Client: What is the target?

Consultant: It is UbiE, a C-methyltransferase of ubiquinone and menaquinone biosynthesis. The site is a largely hydrophobic surface of helices, with neighboring loops and strands and a few polar side chains.

Client: The target sequence is: MSTGSRSNGSGPADPNTTHFGFQNVPEGEKAGKVHGVFTSVASKYDVMNDVMSMGIHRIWKDAMMDWLAPRPHQHLLDVAGGTGDISFRFLKRGGGHATVCDMTASMLEEGKKRPEAQDAPLEWVVGDAMALPFADNSFDVYTISFGIRNVTRPQEALAEAFRVLKPGGRFMCLEFSQIPNDMLQKAYDAYSFNVIPRMGKVIANDSESYQYLVESIRKFPDQETFASMIRAAGFENVAYRNMTMGIACLHSGWKI

The starting design, a 63-residue minibinder, is: MDFDELYEELGFDPNDPEFQEYLDKIRPRTKELVKKFGLDDKEAYDGFLFVFILSYEDYKKSR

This is the structural model for those sequences.
């Protein structure tokens, strides 16, 4: 039922295409649009994700879909799903149904307006990752992308993910992580702390929020520590794949 | 870190034709993005380019 023509062929794999990582290019060319107060939470976080990943997060989301391999019987719960990008990708890949869950109602309202949402088997629910408004054993797949680092108590969010998944269900998380190579991590830290806040100053007159974002990523557990937290929540066959040398990481686990 | 050190650390051959083709595509894209953010300096350019170079392995896998 989707228009299909927006599916962007193989653009994410070609660095010369406008689809390589930058579909949501920030409005930085409007440098005079500087406001001390954000007008929309959805707009702020979209810009921040693009800044942090240089738009490469779209390639990472494709890798997530490839590993997840959506199937027609599956009902996805996408937590911290924002405007629905993961759910749209899941359905386009043949997933059966999706529920977008986010604490921020304005992001869900923006998602409902997107062409991909029209006539799609989608639900939109306001909810907190640490106390999801769903029954036990309700979903086949749980995803969270670029959201778990902001959860106050990640263990509670993982416990909720385990609770709402059916037996045989799958957990998958995409999040900024740490580069295992110490030399590369130090070089990336220099970029992250010296350049990214300057982008925040220019775009939104808010270098402090971008500084905080970089700091929150560095405080998030490394790949193996987070895998251990997922196991502690009850998930089995926990594995992870580094994206872009560890700038982000994709974790997978199963409720057996 | 300069880019020669980066290539050595990543194990990239800077003379590899496929890698050079990738660099030829991302350098002008990097310049365009730095200007779009209003950060017209070497530190910003190098930082953006660094991240794109790190993504080369992701690019190769997705081909």
């Amino acid at each position: 039922m989707s228009t299909g023509s927006r599916s962007n062929g193989s653009g994410p794999a070609d660095p010369n295409t406008t689809h390589f990582g930058f579909q949501n290019v920030p409005e930085g060319e409007k440098a005079g649009k500087v406001h001390g107060v954000f007008t929309s939470v959805a707009s702020k976080y979209d810009v921040m994700n693009d800044v942090m990943s240089m738009g490469i997060h779209r390639i990472w989301k494709d890798a997530m879909m490839d590993w997840l391999a959506p199937r027609p019987h599956q009902h996805l719960l996408d937590v911290a799903g924002g405007t629905g990008d993961i759910s749209f990708r899941f359905l386009k890949r043949g997933g059966g149904h999706a529920t977008v869950c986010d604490m921020t109602a304005s992001m869900l309202e923006e998602g409902k307006k997107r062409p991909e949402a029209q006539d799609a088997p989608l639900e939109w629910v306001v909810g907190d990752a640490m106390a999801l408004p769903f029954a036990d054993n309700s979903f086949d797949v749980y995803t969270i992308s670029f959201g778990i680092r902001n959860v106050t108590r990640p263990q509670e969010a993982l416990a909720e993910a385990f609770r709402v998944l059916k037996p045989g269900g799958r957990f998958m998380c995409l999040e900024f992580s740490q580069i295992p190579n110490d030399m590369l991590q130090k070089a990336y830290d220099a970029y992250s702390f010296n350049v990214i806040p300057r982008m925040g100053k220019v775009i939104a007159n808010d270098s402090e929020s971008y500084q905080y974002l970089v700091e929150s990523i560095r405080k998030f557990p490394d790949q193996e520590t987070f895998a251990s937290m997922i196991r502690a929540a009850g998930f089995e066959n926990v594995a992870y794949r580094n994206m872009t040398m560890g700038i982000a990481c994709l974790h997978s686990g199963w409720k057996i | 870190m300069d880019f020669d050190e980066l290539y050595e650390e990543l194990g990239f051959d800077p003379n590899d034709p496929e890698f050079q083709e990738y660099l030829d595509k991302i350098r002008p894209r990097t310049k365009e993005l730095v200007k779009k953010f209003g950060l017209d300096d070497k530190e910003a350019y190098d930082g953006f380019l660094f991240v794109f170079i790190l993504s080369y392995e992701d690019y190769k896998k997705s081909r």

How do they fit together?

Consultant: All structures and binding changes here are computed predictions, not measurements. The binder's third helix lays Phe48, Phe50, Val51, Phe52 and Leu54 against the hydrophobic surface, while its first helix lies by target Met183 and Leu184. Each edit is made on the running best, initially the starting design.

Client: Does the variant with binder Glu9 to Asp outperform the running best?

Consultant: No, it is predicted to underperform. Glu9, in the first helix, hydrogen-bonds to target Asn181 and rests against Met183 and Leu184. With Asp, no reliable bound arrangement emerges. It keeps the charge but is one carbon shorter, so reach probably matters.

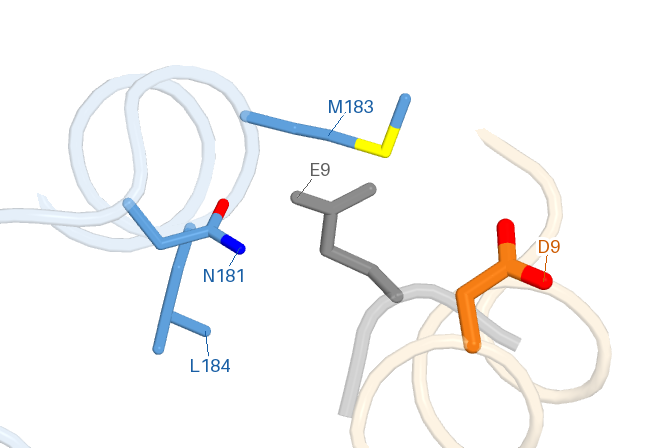
Binder Glu9 to Asp near target Asn181, Met183 and Leu184, with the old side chain gray, the new one orange and target residues blue. Here and below, any dashes link polar atoms that lie close in one sampled model; only those that persist from model to model count as bonds in the text.

Client: Should Val51 to Trp be avoided?

Consultant: Yes, predicted binding drops. Val51, in the third helix, nestles among target Met54, Tyr188 and Tyr191. Trp leaves the docking uncertain, perhaps because its double ring is too large for that space.

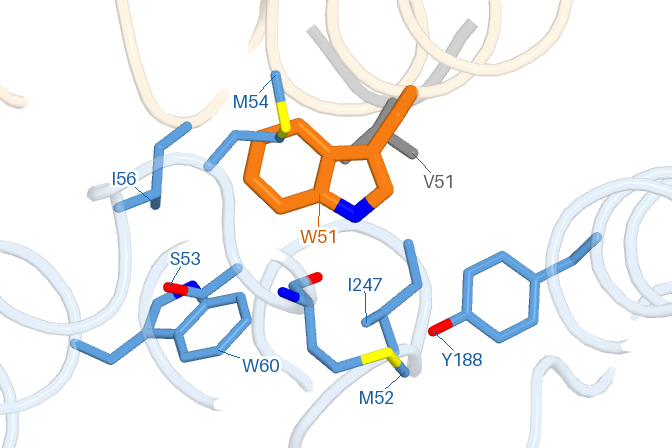
Val51 to Trp, with target Met54, Ile56, Trp60 and Tyr188.

Client: How do you rate Glu5 to Lys?

Consultant: Most likely beneficial, and it becomes the running best. Glu5, in the first helix, has no stable contact with the target. Lys just brushes target Met183, while binder Met1 loses Met183 and Leu184. Those contacts hardly explain the gain, though reversing a charge on this acidic helix may help.

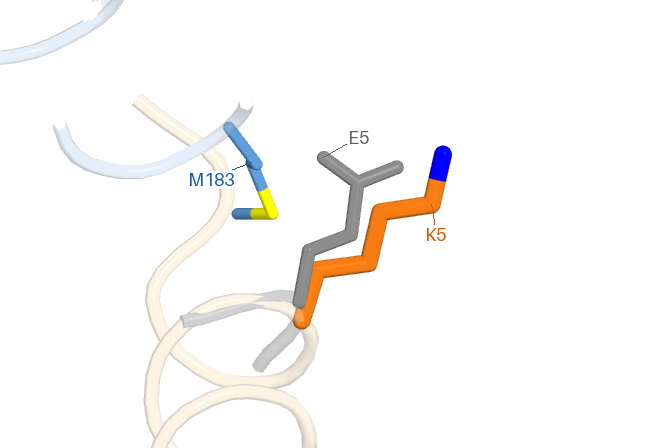
Glu5 to Lys beside target Met183.

Client: What binding outcome do you expect from Glu9 to Asn?

Consultant: Likely much impaired. Asn loses the hydrogen bond to target Asn181 and only grazes Met183. The binder repositions, gaining contacts with target Ile56 and Ala187 but giving up others with Met245, Ile247 and Ile59. Like Asp, Asn may simply be too short.

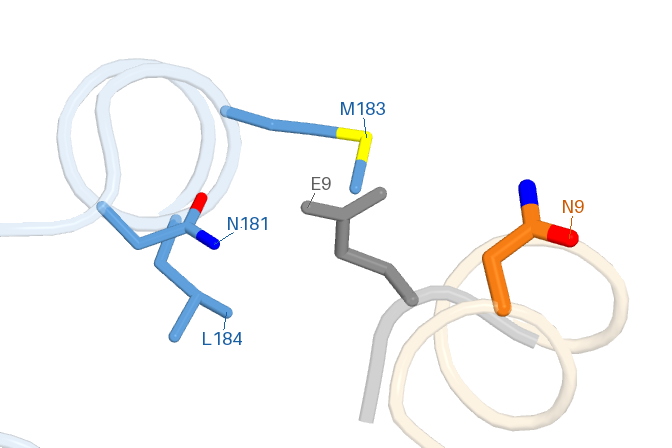
Glu9 to Asn, with target Asn181, Met183 and Leu184.

Client: Does Leu54 to Pro beat the running best?

Consultant: No, it is predicted to do far worse. Leu54 sits against target Leu184 and Ile247, and with Pro there is no dependable model of the complex. Proline removes that hydrophobic reach and probably also disrupts the third helix.

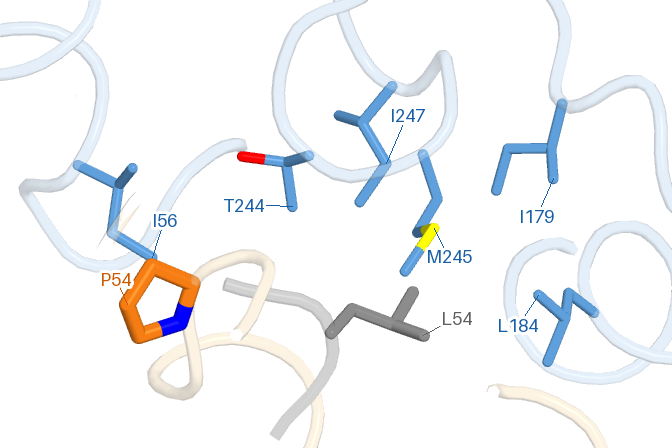
Leu54 to Pro, overlaid on the earlier design's pose, with target Leu184, Met245 and Ile247.

Client: Is Ala44 to Asp one to avoid?

Consultant: Yes, predicted binding drops sharply. Ala44, early in the third helix, lightly contacts target Val195 and Arg198. Asp might seem a partner for the arginine, but the binder finds no convincing placement. A carboxylate may be too bulky or too polar beside Val195.

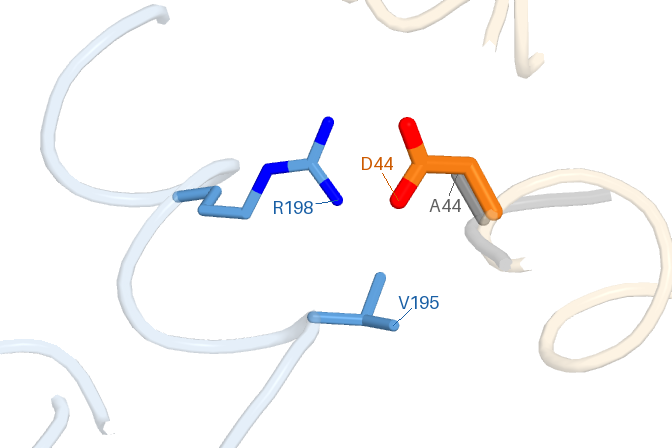
Ala44 to Asp, overlaid on the earlier design's pose, with target Val195 and Arg198.

Client: How would you rate Phe3 to Leu?

Consultant: Most likely neutral, so Phe stays. Neither side chain at this first-helix position holds a contact with the target. Elsewhere, binder Glu43 picks up target Val195, without a predicted benefit.

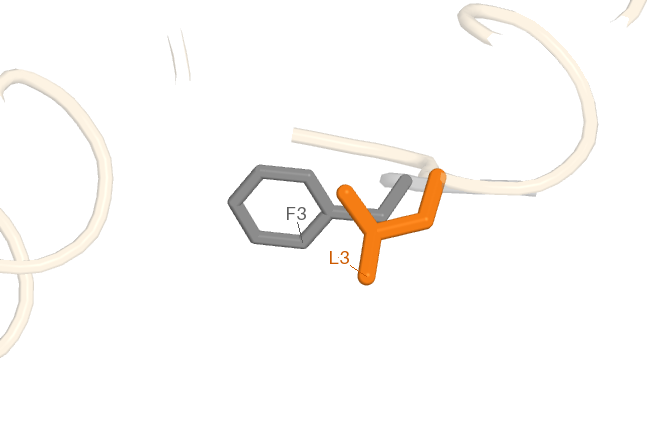
Phe3 to Leu, with no target residue near enough to draw.

Client: What is the expected outcome of Asp58 to Gln?

Consultant: Likely weaker binding. Asp58, late in the third helix, hydrogen-bonds to both the side chain and the backbone of target Thr244. Gln trades these for a contact with Met243. The short carboxylate seems to fit those donors in a way the longer amide cannot.

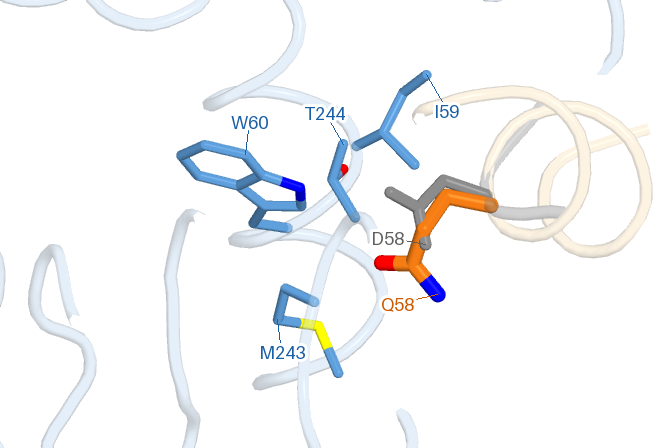
Asp58 to Gln, with the old binder overlaid on the new pose, near target Trp60, Met243 and Thr244.

Client: Does Asp58 to Val outperform the running best?

Consultant: No, it falls far below it in the predictions. No trustworthy complex emerges. Val's side chain cannot hydrogen-bond, so target Thr244 presumably loses its partner.

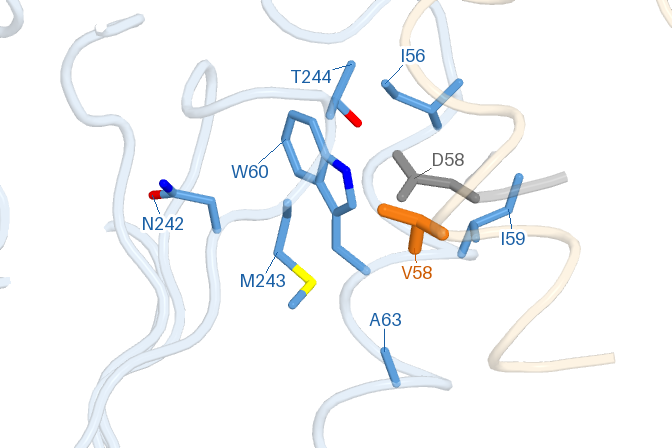
Asp58 to Val, with target Ile59, Trp60, Met243 and Thr244.

Client: Should I avoid Ser62 to Trp?

Consultant: Yes, modelled binding drops steeply. Ser62, near the binder's end, touches target Ile59. Trp keeps that, adds Ala63 and Met243, and hydrogen-bonds to Asp66. But the binder moves, breaking its Glu9 bond to target Asn181 and its Leu54 contact with Ile247. The local gains apparently cost more elsewhere.

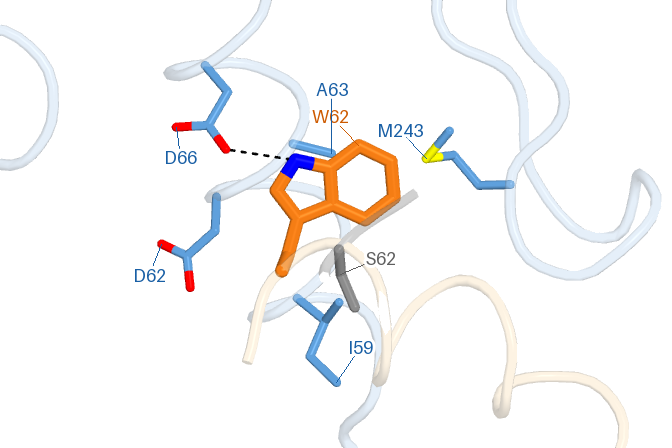
Ser62 to Trp, with target Ile59, Ala63, Asp66 and Met243.

Client: What is your rating of Leu54 to Gln?

Consultant: Most likely very harmful. Where Leu meets target Leu184 and Ile247, Gln yields no credible binding mode. Gln suits helices, so this result and proline's together suggest the position needs hydrophobic bulk as well as an intact helix.

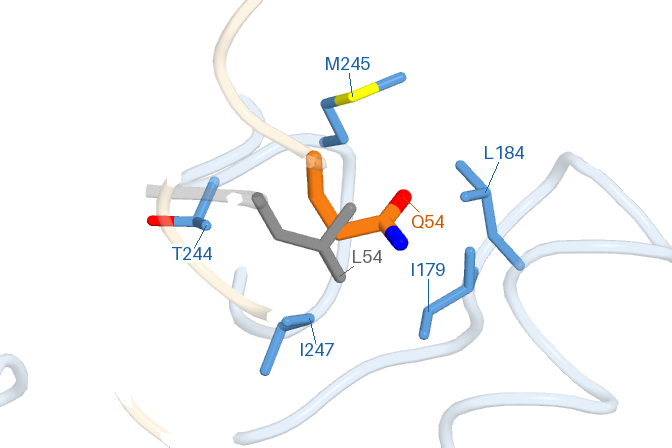
Leu54 to Gln, with target Leu184, Met245 and Ile247.

Client: What do you expect from Phe12 to Tyr?

Consultant: Likely comparable binding, so it is not kept. Phe12, in the loop after the first helix, leans on target Met245. Tyr touches it more lightly, while binder Phe52 gains target Ile56. The added hydroxyl seems tolerated but unhelpful.

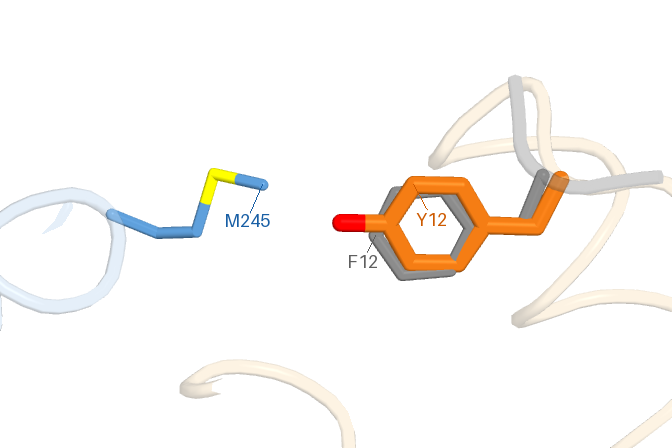
Phe12 to Tyr, with the old binder overlaid on the new pose, beside target Met245.

Client: Does Val51 to Phe do better than the running best?

Consultant: No, it is predicted to do worse. Phe keeps target Met54 and Tyr188 and reaches Ser53, Ile56 and Ile247, but loses Tyr191. Binder Leu54 also loses Ile247. As with Trp, the ring probably crowds a space suited to something smaller.

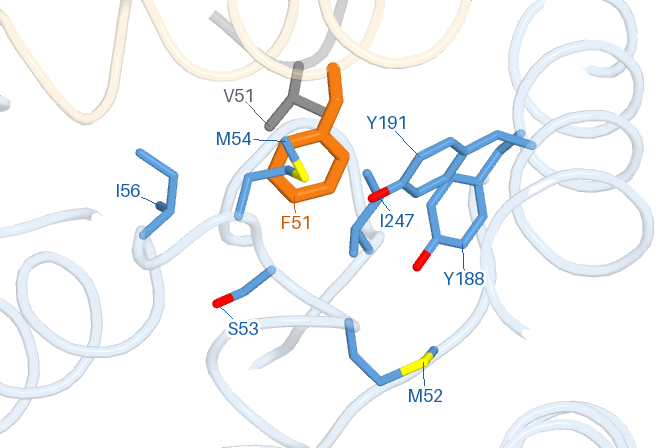
Val51 to Phe, with target Met54, Ile56, Tyr188, Tyr191 and Ile247.

Client: Should Leu10 to Gly be avoided?

Consultant: No, it boosts predicted binding and joins Lys5 in the running best. Leu10, in the first helix, presses against target Leu184 and Met245, which Gly only skims. Binder Phe52 gains target Ile56, while Glu9 lies less snugly against Asn181. Removing bulk may let the binder settle, but the contacts give no clear explanation.

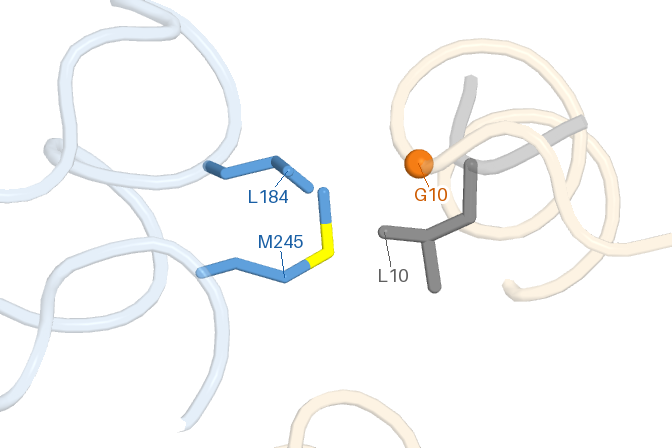
Leu10 to Gly, with target Leu184 and Met245.

Client: How does Ser55 to Gly rate?

Consultant: Most likely neutral, so Ser stays. Ser55, in the third helix, contacts target Ile56 and Thr244, and Gly loosens both contacts. The binder shifts, with its Asp58 meeting Ile56 as its Phe52 lets go. The serine side chain appears dispensable.

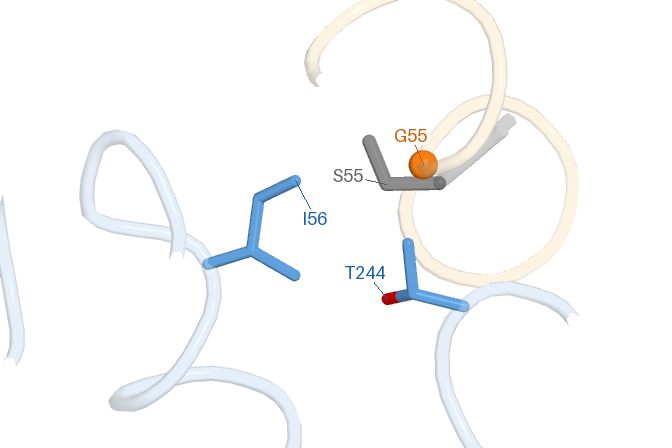
Ser55 to Gly, with target Ile56 and Thr244.

Client: What outcome do you expect for Leu6 to Val?

Consultant: Likely improved binding, and it is carried forward. Leu6, in the first helix, has only glancing contact with target Met183 and Leu184. Val sits firmly against Leu184, suggesting that its compact, branched shape fits this spot better.

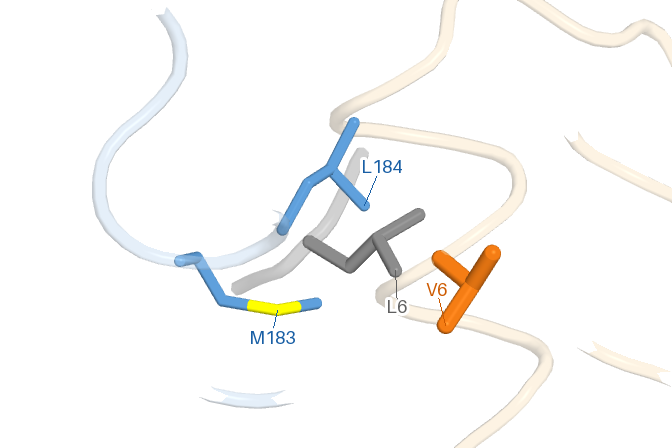
Leu6 to Val, with target Met183 and Leu184.

Client: Does Val51 to Ile outperform the running best?

Consultant: No, they are predicted to perform alike, and Val stays. Ile keeps target Met54, Tyr188 and Tyr191 but loses the Ile247 contact Val now makes, and binder Glu43 loses target Val195. There seems to be room for an extra methyl group, though not for an aromatic ring.

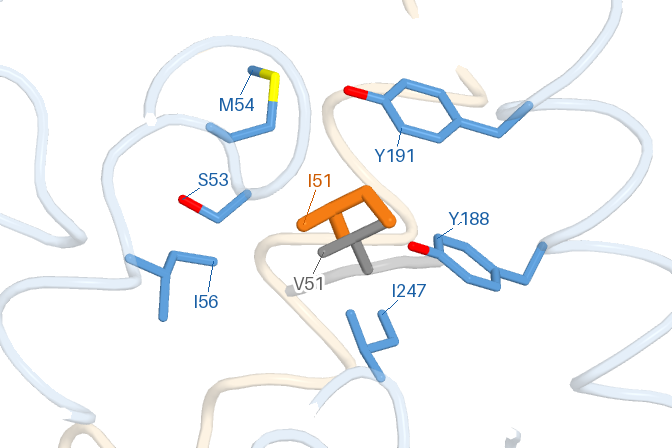
Val51 to Ile, with target Met54, Tyr188, Tyr191 and Ile247.

Client: Is Asp58 to Ile best avoided?

Consultant: Yes, predicted binding drops. Asp58 now hydrogen-bonds to target Trp60 as well as Thr244, whereas Ile merely rests against Ile59. Binder Leu54 loses target Leu184, and new contacts with Ala187 and Asn194 do not compensate. Again, the lost hydrogen bonds are the probable cause.

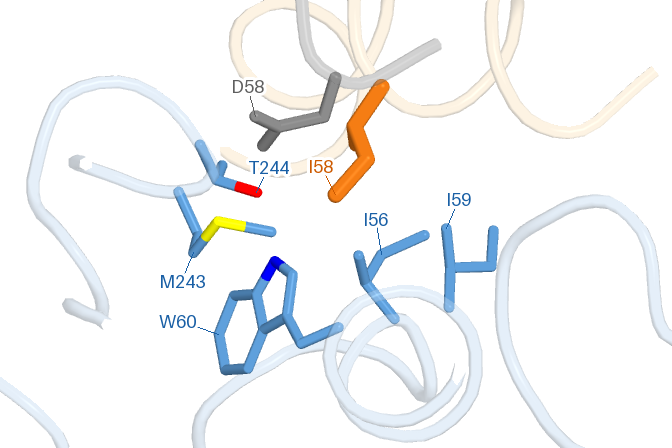
Asp58 to Ile, with target Ile59, Trp60, Met243 and Thr244.

Client: Which design is best overall?

Consultant: The one combining Glu5 to Lys, Leu10 to Gly and Leu6 to Val, all in the first helix. It is predicted to bind far better than the start, with a confidently modelled interface.

Its sequence is: MDFDKVYEEGGFDPNDPEFQEYLDKIRPRTKELVKKFGLDDKEAYDGFLFVFILSYEDYKKSR

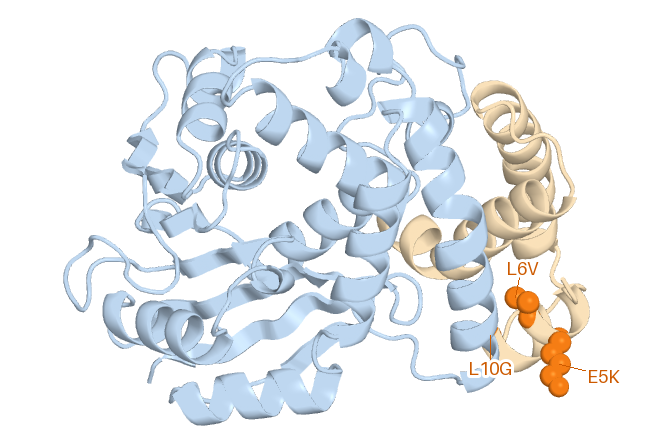
The whole final complex, with the target pale blue, the binder pale orange and side chains differing from the start as orange spheres.

Client: So what does this target want from a binder?

Consultant: The predictions favor a closely fitted hydrophobic third helix. Binder position 51 suits Val or Ile against target Met54, Tyr188 and Tyr191, and position 54 suits Leu beside target Leu184. Binder Phe48, Phe50 and Phe52 complete that face, though no edit tests them.

They also favor polar anchors of the right length: binder Glu9 for target Asn181, and binder Asp58 for target Thr244 and Trp60. Binder Asp41 and Glu43 form salt bridges with target Arg198, also untested. In the first helix, near target Met183 and Leu184, they prefer Lys5 and the smaller Val6 and Gly10.

On the binder, they argue against shortening Glu9, replacing Asp58, aromatic rings at 51, Pro or Gln at 54, Asp at 44 and Trp at 62. Extra contacts at one position are not expected to help when they disturb the fit elsewhere.